# Mutating a nanobody against a DUF4158 protein

The target is a DUF4158 domain-containing protein from Alphaproteobacteria. Its binding site is a largely hydrophobic helical surface, with a few loop residues alongside.

Target sequence: MTELIPEEIETLRMVAGQVPRRTGVVQMICLMQLTAFGFCTPEEPPRLTPLGVEQLEASTGTVDFLSRRQS

Starting nanobody: EVQLVESGGGLVQPGRSLTLSCAASGFISRFTIMGWYRQAPGKQRELVAAILATITSYIDSVRGRFTISRDNAKNSIYLQMNSLRPEDTALYYCARLFLRSVLQGKPGYWGQGTQVTVSS

Co-folded model of the target and the binder:
Amino acid sequence: MTELIPEEIETLRMVAGQVPRRTGVVQMICLMQLTAFGFCTPEEPPRLTPLGVEQLEASTGTVDFLSRRQS
Amino acid sequence: EVQLVESGGGLVQPGRSLTLSCAASGFISRFTIMGWYRQAPGKQRELVAAILATITSYIDSVRGRFTISRDNAKNSIYLQMNSLRPEDTALYYCARLFLRSVLQGKPGYWGQGTQVTVSS
Repeated sequence: MTELIPEEIETLRMVAGQVPRRTGVVQMICLMQLTAFGFCTPEEPPRLTPLGVEQLEASTGTVDFLSRRQS
Repeated sequence: EVQLVESGGGLVQPGRSLTLSCAASGFISRFTIMGWYRQAPGKQRELVAAILATITSYIDSVRGRFTISRDNAKNSIYLQMNSLRPEDTALYYCARLFLRSVLQGKPGYWGQGTQVTVSS
């Protein structure tokens, strides 16, 4: 389990399409770190990996029964 | 303490290319985020490109035109700038980026910068 700071969690939400995409240094750095962790793809636009979906659910407490099967 | 020295700027016509270099005086881990900022007269400094290991990121206005790269053996990073436009005119800075420093509004250390001027 990876402990993410709020800015990293928000960036995961941006990649998931749950919140509007924002630009800025913080978002850029967070995305790069999340990609290095294996939670996001390196493509443009980035997408969540299966591990990224699991991490987002763990970090936000969101119930998503379908995403439990993405591995 | 690491010192960063930017070079490679110049005066070029629109549509031309330049390569900026940033030499570091001390070891920089490939897991340290390095970036290029730019600042035009009267504007705020903006991050243009960043690199973490092999992962790169760019602002939209330069995507597809600029390429950041790293040579770990030479302890250097580069910014290849193609299809230059007048709005790319700015003083370009190399910086080390730590997330906690950026959250506090201090995105790292800047050197003197290297001037890029794009004019017909």

Every structure and binding outcome here is computed rather than measured. Residues are numbered sequentially along each chain, not by an antibody scheme, and belong to the nanobody unless marked as the target's. CDR1, CDR2 and CDR3 are the nanobody's binding loops, and the starting design is the first running best.

## Methionine in place of Ile33

Does a longer side chain help where CDR1's Ile33 meets target Ile29 and Gln33? Predicted affinity hardly moves, so isoleucine stays. Methionine also reaches target Met32, to no evident benefit.

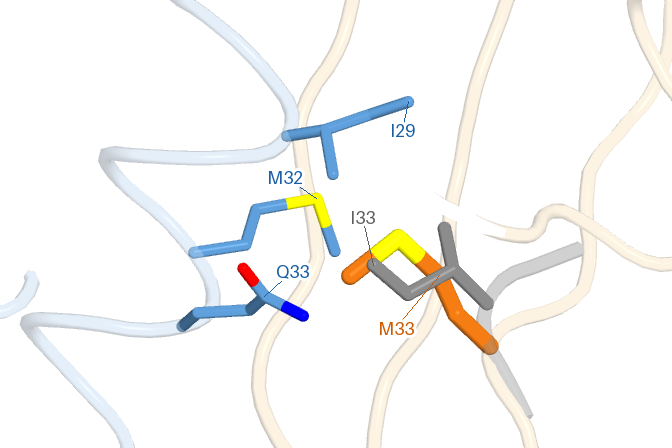
Methionine (new, orange) in place of Ile33 (old, gray), with target Ile29, Met32 and Gln33 in blue. The close-ups each come from a single predicted structure, whose polar contacts are dashed; the text goes by what most predictions agree on, which may be fewer bonds.

## Tryptophan in place of Leu52

CDR2's Leu52 rests against target Met32 and Gln33, so what does a large ring do here? Predicted affinity falls sharply, and leucine stays. The model finds no reliable binding arrangement, perhaps because tryptophan is too bulky.

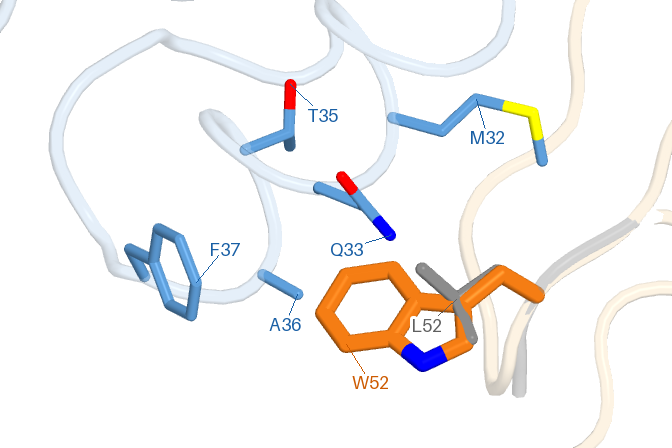
Tryptophan in place of Leu52, overlaid on the earlier pose near target Met32, Gln33 and Ala36.

## Asparagine, threonine and isoleucine in place of Ser57, Phe98 and Val102

Ser57 touches target Met28 and Met32, Val102 touches target Val25 and Ile29, and Phe98 has no lasting partner. What if all three change? Predicted binding is about level, and the running best stands. Asn57 adds a hydrogen bond to the target's Met28 backbone while Leu97 loses target Ile29, possibly an even trade.

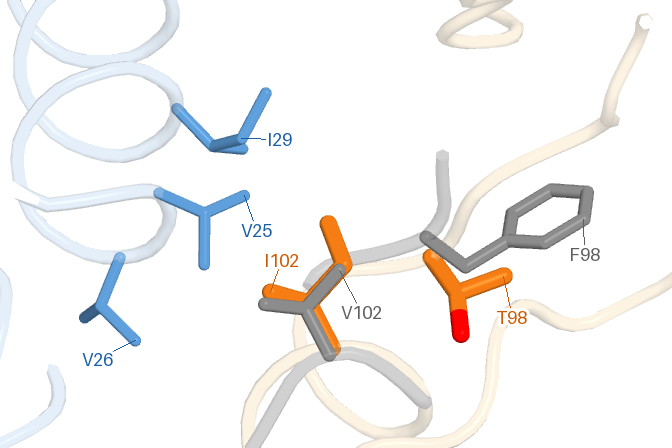
New Ile102 and Thr98, with target Val25, Val26 and Ile29.

## Leucine in place of Ile33, aspartates in place of Leu52 and Ser57

Together, the old residues cover target Met28, Ile29, Met32 and Gln33. How does charge fare here? By the model, this variant is far less likely to bind, and it is dropped. No convincing complex forms, plausibly because burying carboxylates against methionines is costly.

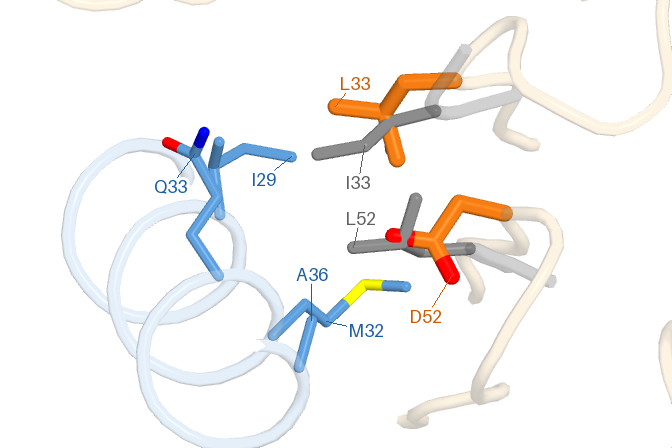
New Leu33 and Asp52, with target Ile29, Met32 and Gln33.

## Threonine in place of Leu99

Can a small polar residue stand in for CDR3's Leu99 against target Ile5, Ile29 and Cys30? The mutation is predicted to impair binding and is discarded. Threonine retains only target Ile29, and Val102 loses its contacts, suggesting that leucine helps seat the loop.

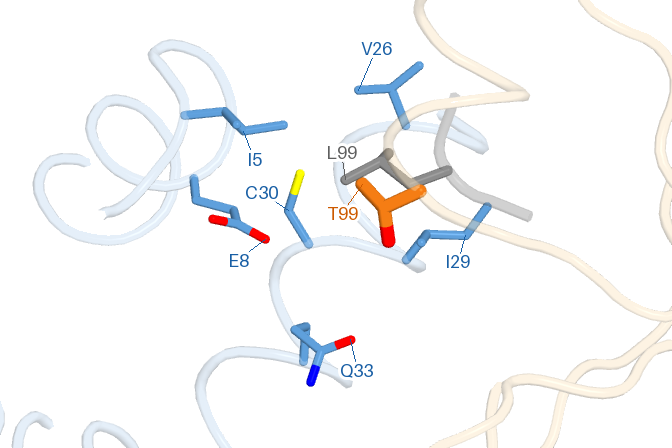
Threonine in place of Leu99, with target Ile5, Ile29 and Cys30.

## Histidine in place of Leu99

What about a polar ring on that same leucine's patch? Predicted affinity falls, so Leu99 remains. Histidine hydrogen-bonds to target Gln33, and Arg100 gains a salt bridge to target Glu8, but these apparently cannot replace leucine's packing.

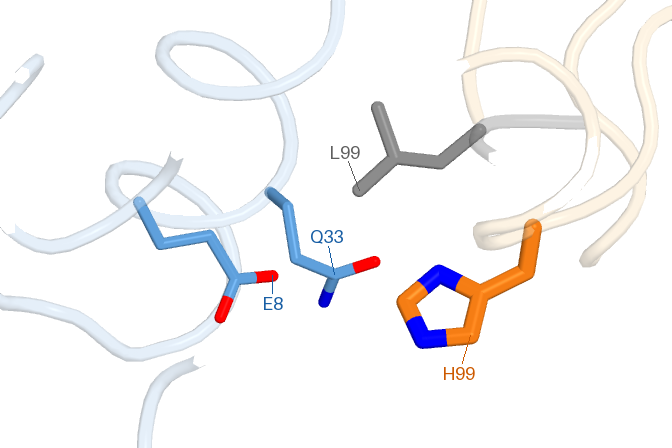
Histidine in place of Leu99 near target Glu8 and Gln33, with the old binder overlaid on the new pose.

## Valine in place of Ile51, asparagine in place of Ser57

Ile51 grazes target Met32, while Ser57 lies against target Met28 and Met32. Do two modest changes matter? They are predicted to improve binding, and this variant becomes the running best. Both positions keep their partners, so the contacts do not explain the gain.

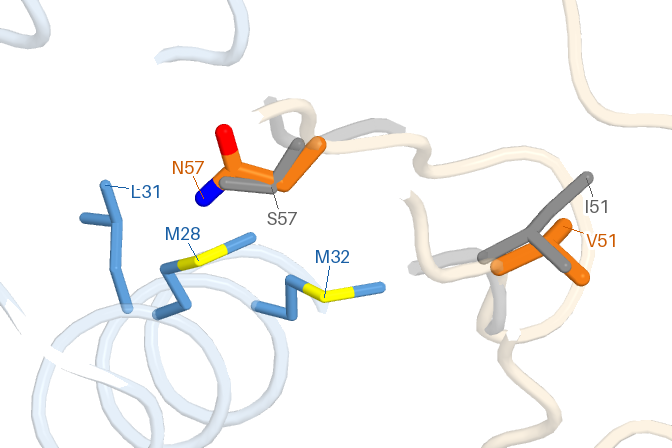
New Asn57 and Val51, with target Met28, Leu31 and Met32.

## Methionine in place of Asn57, phenylalanine in place of Val102

Asn57 meets target Met28 and Met32, and Val102 now meets target Val25 and Val26. Is more hydrophobic bulk useful? Binding becomes less likely in the model, and neither mutation is kept. Met57 adds target Leu31, but Phe102 loses target Val26, so the ring may fit poorly.

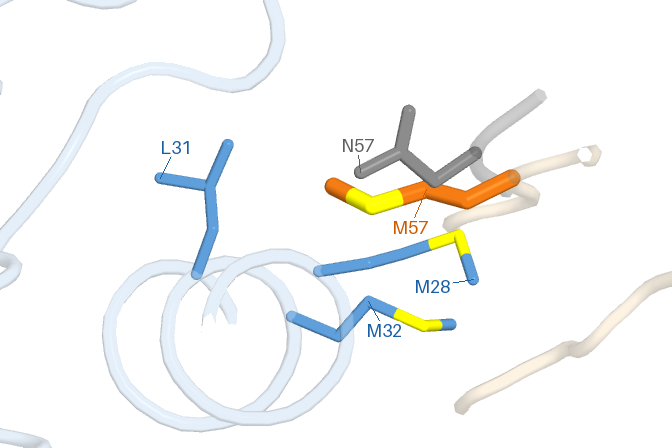
Methionine in place of Asn57, with target Met28, Leu31 and Met32.

## Isoleucine, leucine and histidine in place of Leu52, Ile59 and Leu99

Leu52 contacts target Met32 and Gln33, Ile59 brushes target Met28, and Leu99 covers target Ile5, Ile29 and Cys30. How do their replacements fare? Predicted affinity drops steeply, and the running best holds. Ile52 gains target Ala36, but Leu59 and His99 make no stable contact. Losing Leu99 probably contributes again.

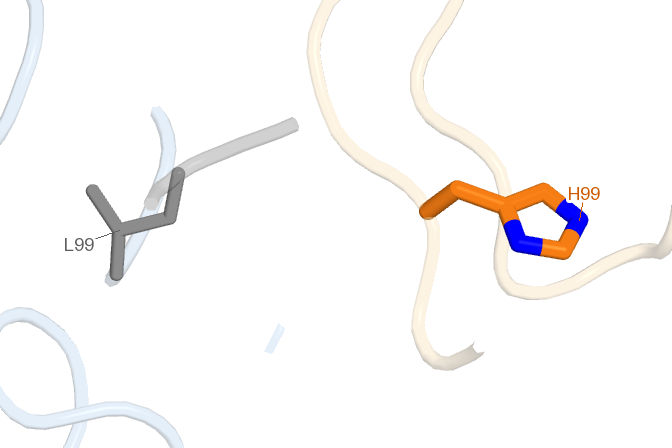
Histidine in place of Leu99, with the old binder overlaid on the new pose and no target residue nearby.

## Leucine in place of Ile55, serine in place of Val102

What happens on changing both Ile55, against target Met32, Thr35 and Ala36, and Val102, against target Val25 and Val26? The pair is predicted to impair binding severely and is rejected. No dependable pose emerges, perhaps because two hydrophobic contacts are disturbed at once.

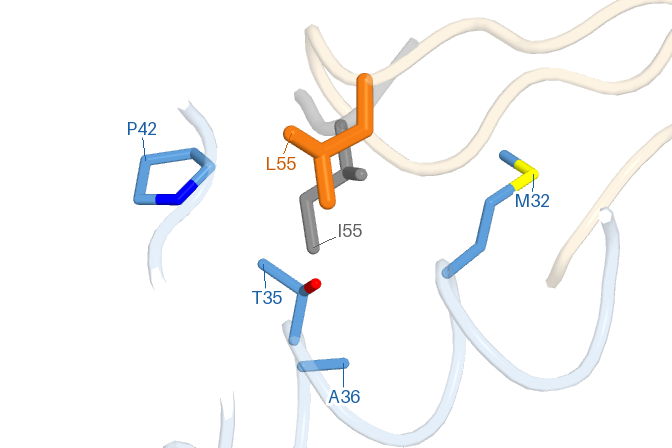
Leucine in place of Ile55, with target Met32, Thr35 and Ala36.

## Isoleucine in place of Val102

Does one extra carbon matter where Val102 meets target Val25 and Val26? Predicted affinity rises, and Ile102 joins the running best. It only skims target Val25, Val26 and Ile29, leaving the gain unexplained by its contacts.

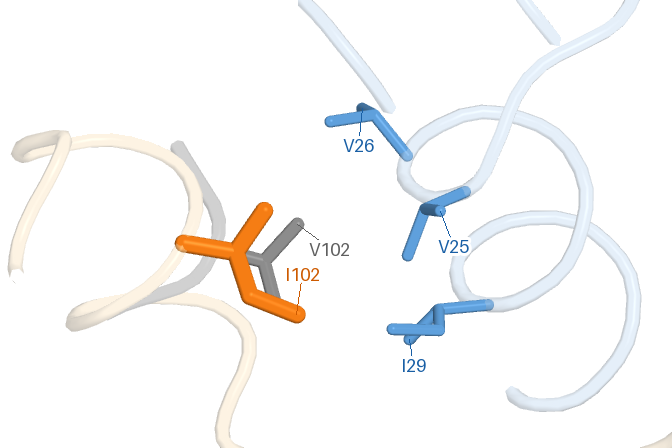
Isoleucine in place of Val102, with target Val25, Val26 and Ile29.

## Phenylalanines in place of Ile55 and Leu99, tyrosine in place of Ile59

Ile55 covers target Met32, Thr35 and Ala36, Ile59 meets target Met28, and Leu99 now touches target Val26, Ile29 and Cys30. Can aromatic rings do these jobs? The model makes binding far less likely, and none is kept. It cannot place the nanobody with confidence, which may reflect crowding.

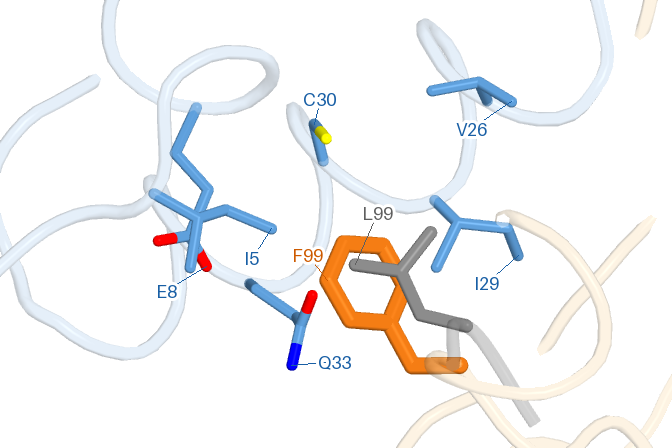
Phenylalanine in place of Leu99, with target Val26, Ile29 and Cys30.

## Phenylalanine in place of Leu97, isoleucine in place of Leu99

Both leucines touch target Ile29, and Leu99 also reaches target Val26 and Cys30. Will other hydrophobic shapes serve? Predicted affinity falls a long way, so both leucines stay. Phe97 keeps target Ile29, while Ile99 trades target Val26 and Cys30 for target Ile5. Shape seems to matter beyond hydrophobicity.

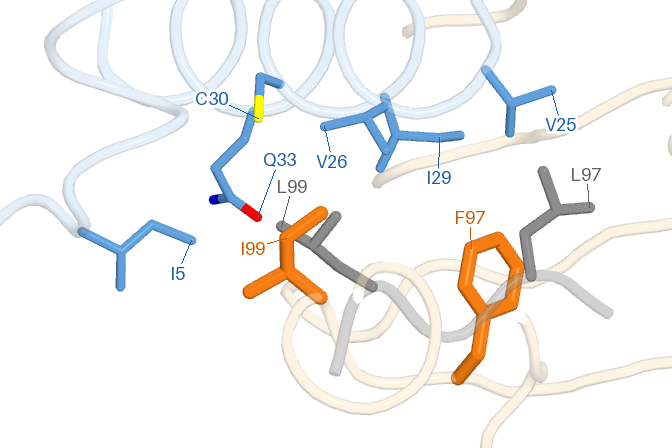
New Ile99 and Phe97, with target Ile5, Val26, Ile29 and Cys30.

## Isoleucine in place of Leu99, aspartate in place of Leu103

What if the same Leu99 mutation accompanies an acid replacing Leu103, which lies against target Glu7 and Val26? A large predicted loss rules this variant out. Ile99 loses target Val26 and Asp103 disengages, possibly repelled by target Glu7. Arg100's new bonds to target Glu3 and Glu8 evidently fail to compensate.

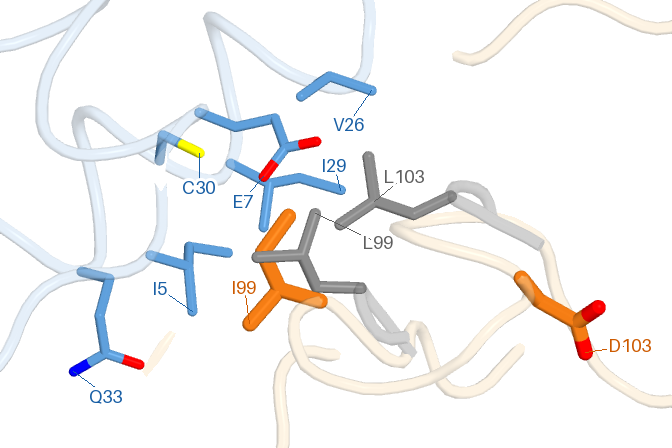
New Ile99 and Asp103, with target Glu7, Val26 and Ile29.

## Leucine in place of Ile33, glutamate in place of Val51

Ile33 sits on target Ile29, and Val51 grazes target Met32. How sensitive are these positions? Modelled affinity plunges, and the running best is unchanged. Both contacts survive, but Ile59 loses target Met28 and Leu97 loses target Ile29, hinting at a wider shift.

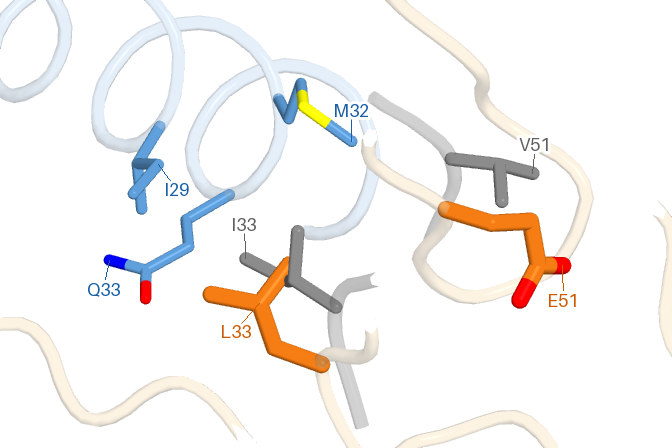
New Leu33 and Glu51, with target Ile29, Met32 and Gln33.

## Tyrosines in place of Ile55 and Thr56, alanine in place of Ile102

Ile55 covers target Met32, Thr35 and Ala36, Thr56 brushes target Met32, and Ile102 skims target Val25, Val26 and Ile29. Can bulk move from CDR3 to CDR2? This variant is much less likely to bind, by the model, and is set aside. Its pose is uncertain, perhaps because the tyrosines crowd the helix.

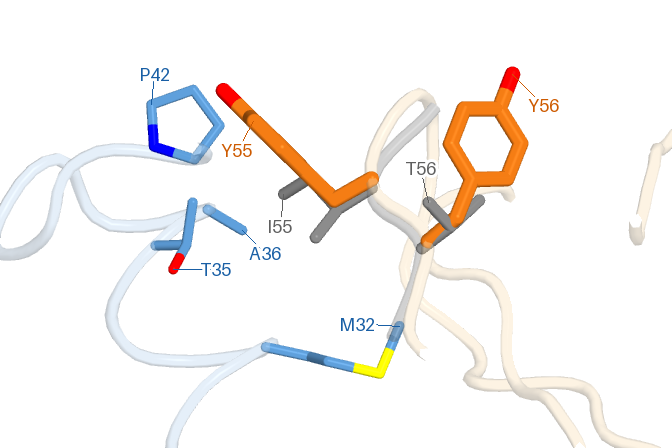
New Tyr55 and Tyr56, with target Met32, Thr35 and Ala36.

## Aspartate, isoleucine and glutamine in place of Phe31, Leu97 and Arg100

Of these, only Leu97 has a consistent partner, target Ile29. Do changes mostly outside the interface count? Predicted affinity rises, and all three enter the running best. Ile97 keeps that partner and the others still have none, so contacts neither explain the gain nor single out a mutation.

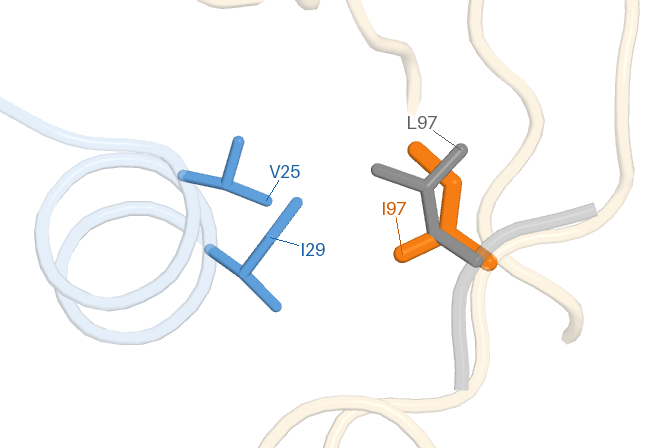
Isoleucine in place of Leu97, with target Val25 and Ile29.

## Aspartate in place of Gly108

Gly108 makes no lasting target contact, so is it free to change? The mutation is predicted to impair binding, and glycine stays. Aspartate finds no partner, yet the contacts of Leu47 and Leu99 shift. Glycine's flexibility may help shape CDR3.

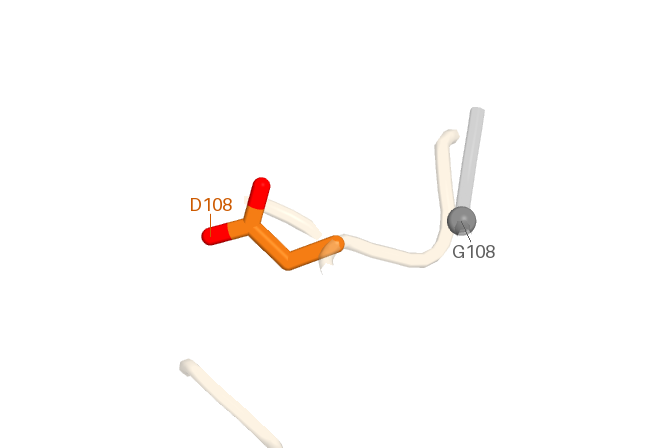
Aspartate in place of Gly108, with no target residue nearby.

## Arginine in place of Ala53

What can a long, charged side chain do where Ala53 has no regular target partner? Predicted affinity falls heavily, and alanine is retained. Arginine forms a salt bridge with target Glu8 and a hydrogen bond with target Gln33, but in a different pose that presumably fits less well overall.

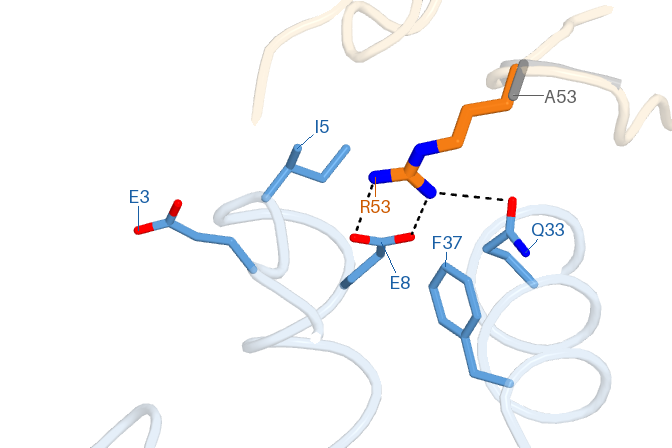
Arginine in place of Ala53 near target Glu8 and Gln33, with the old binder overlaid on the new pose.

## The final design and what the target wants

The overall best carries Asp31, Val51, Asn57, Ile97, Gln100 and Ile102. It is predicted to bind far better than the start, with a confidently modelled interface.

Final sequence: EVQLVESGGGLVQPGRSLTLSCAASGFISRDTIMGWYRQAPGKQRELVAAVLATITNYIDSVRGRFTISRDNAKNSIYLQMNSLRPEDTALYYCARIFLQSILQGKPGYWGQGTQVTVSS

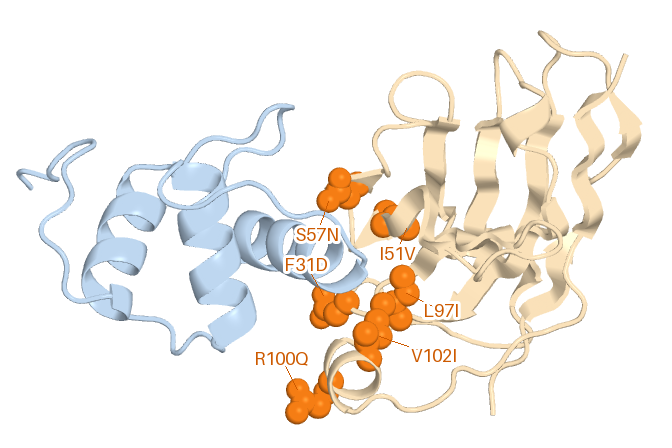
The final complex, with the target pale blue, the binder pale orange and mutated side chains as orange spheres.

The predictions favor medium-sized aliphatic side chains along the target's helix. Ala50, Leu52 and Ile55 gather around target Met32; Ile33, Ile97 and Leu99 around target Ile29; and framework Leu47 and Ile59 on target Met28. Leu103 covers target Glu7 and Val26. Polar links come from Asn57, hydrogen-bonded to the target's Met28 backbone, and Arg63, salt-bridged to target Glu44.

Single mutations support leucine at 52 and 99, isoleucine at 102, alanine at 53 and glycine at 108. The model disfavors variants that put aromatic rings or acids at the packing positions, though most of that evidence comes from combined mutations. It also disfavors new salt bridges that come at the expense of hydrophobic fit or the established pose.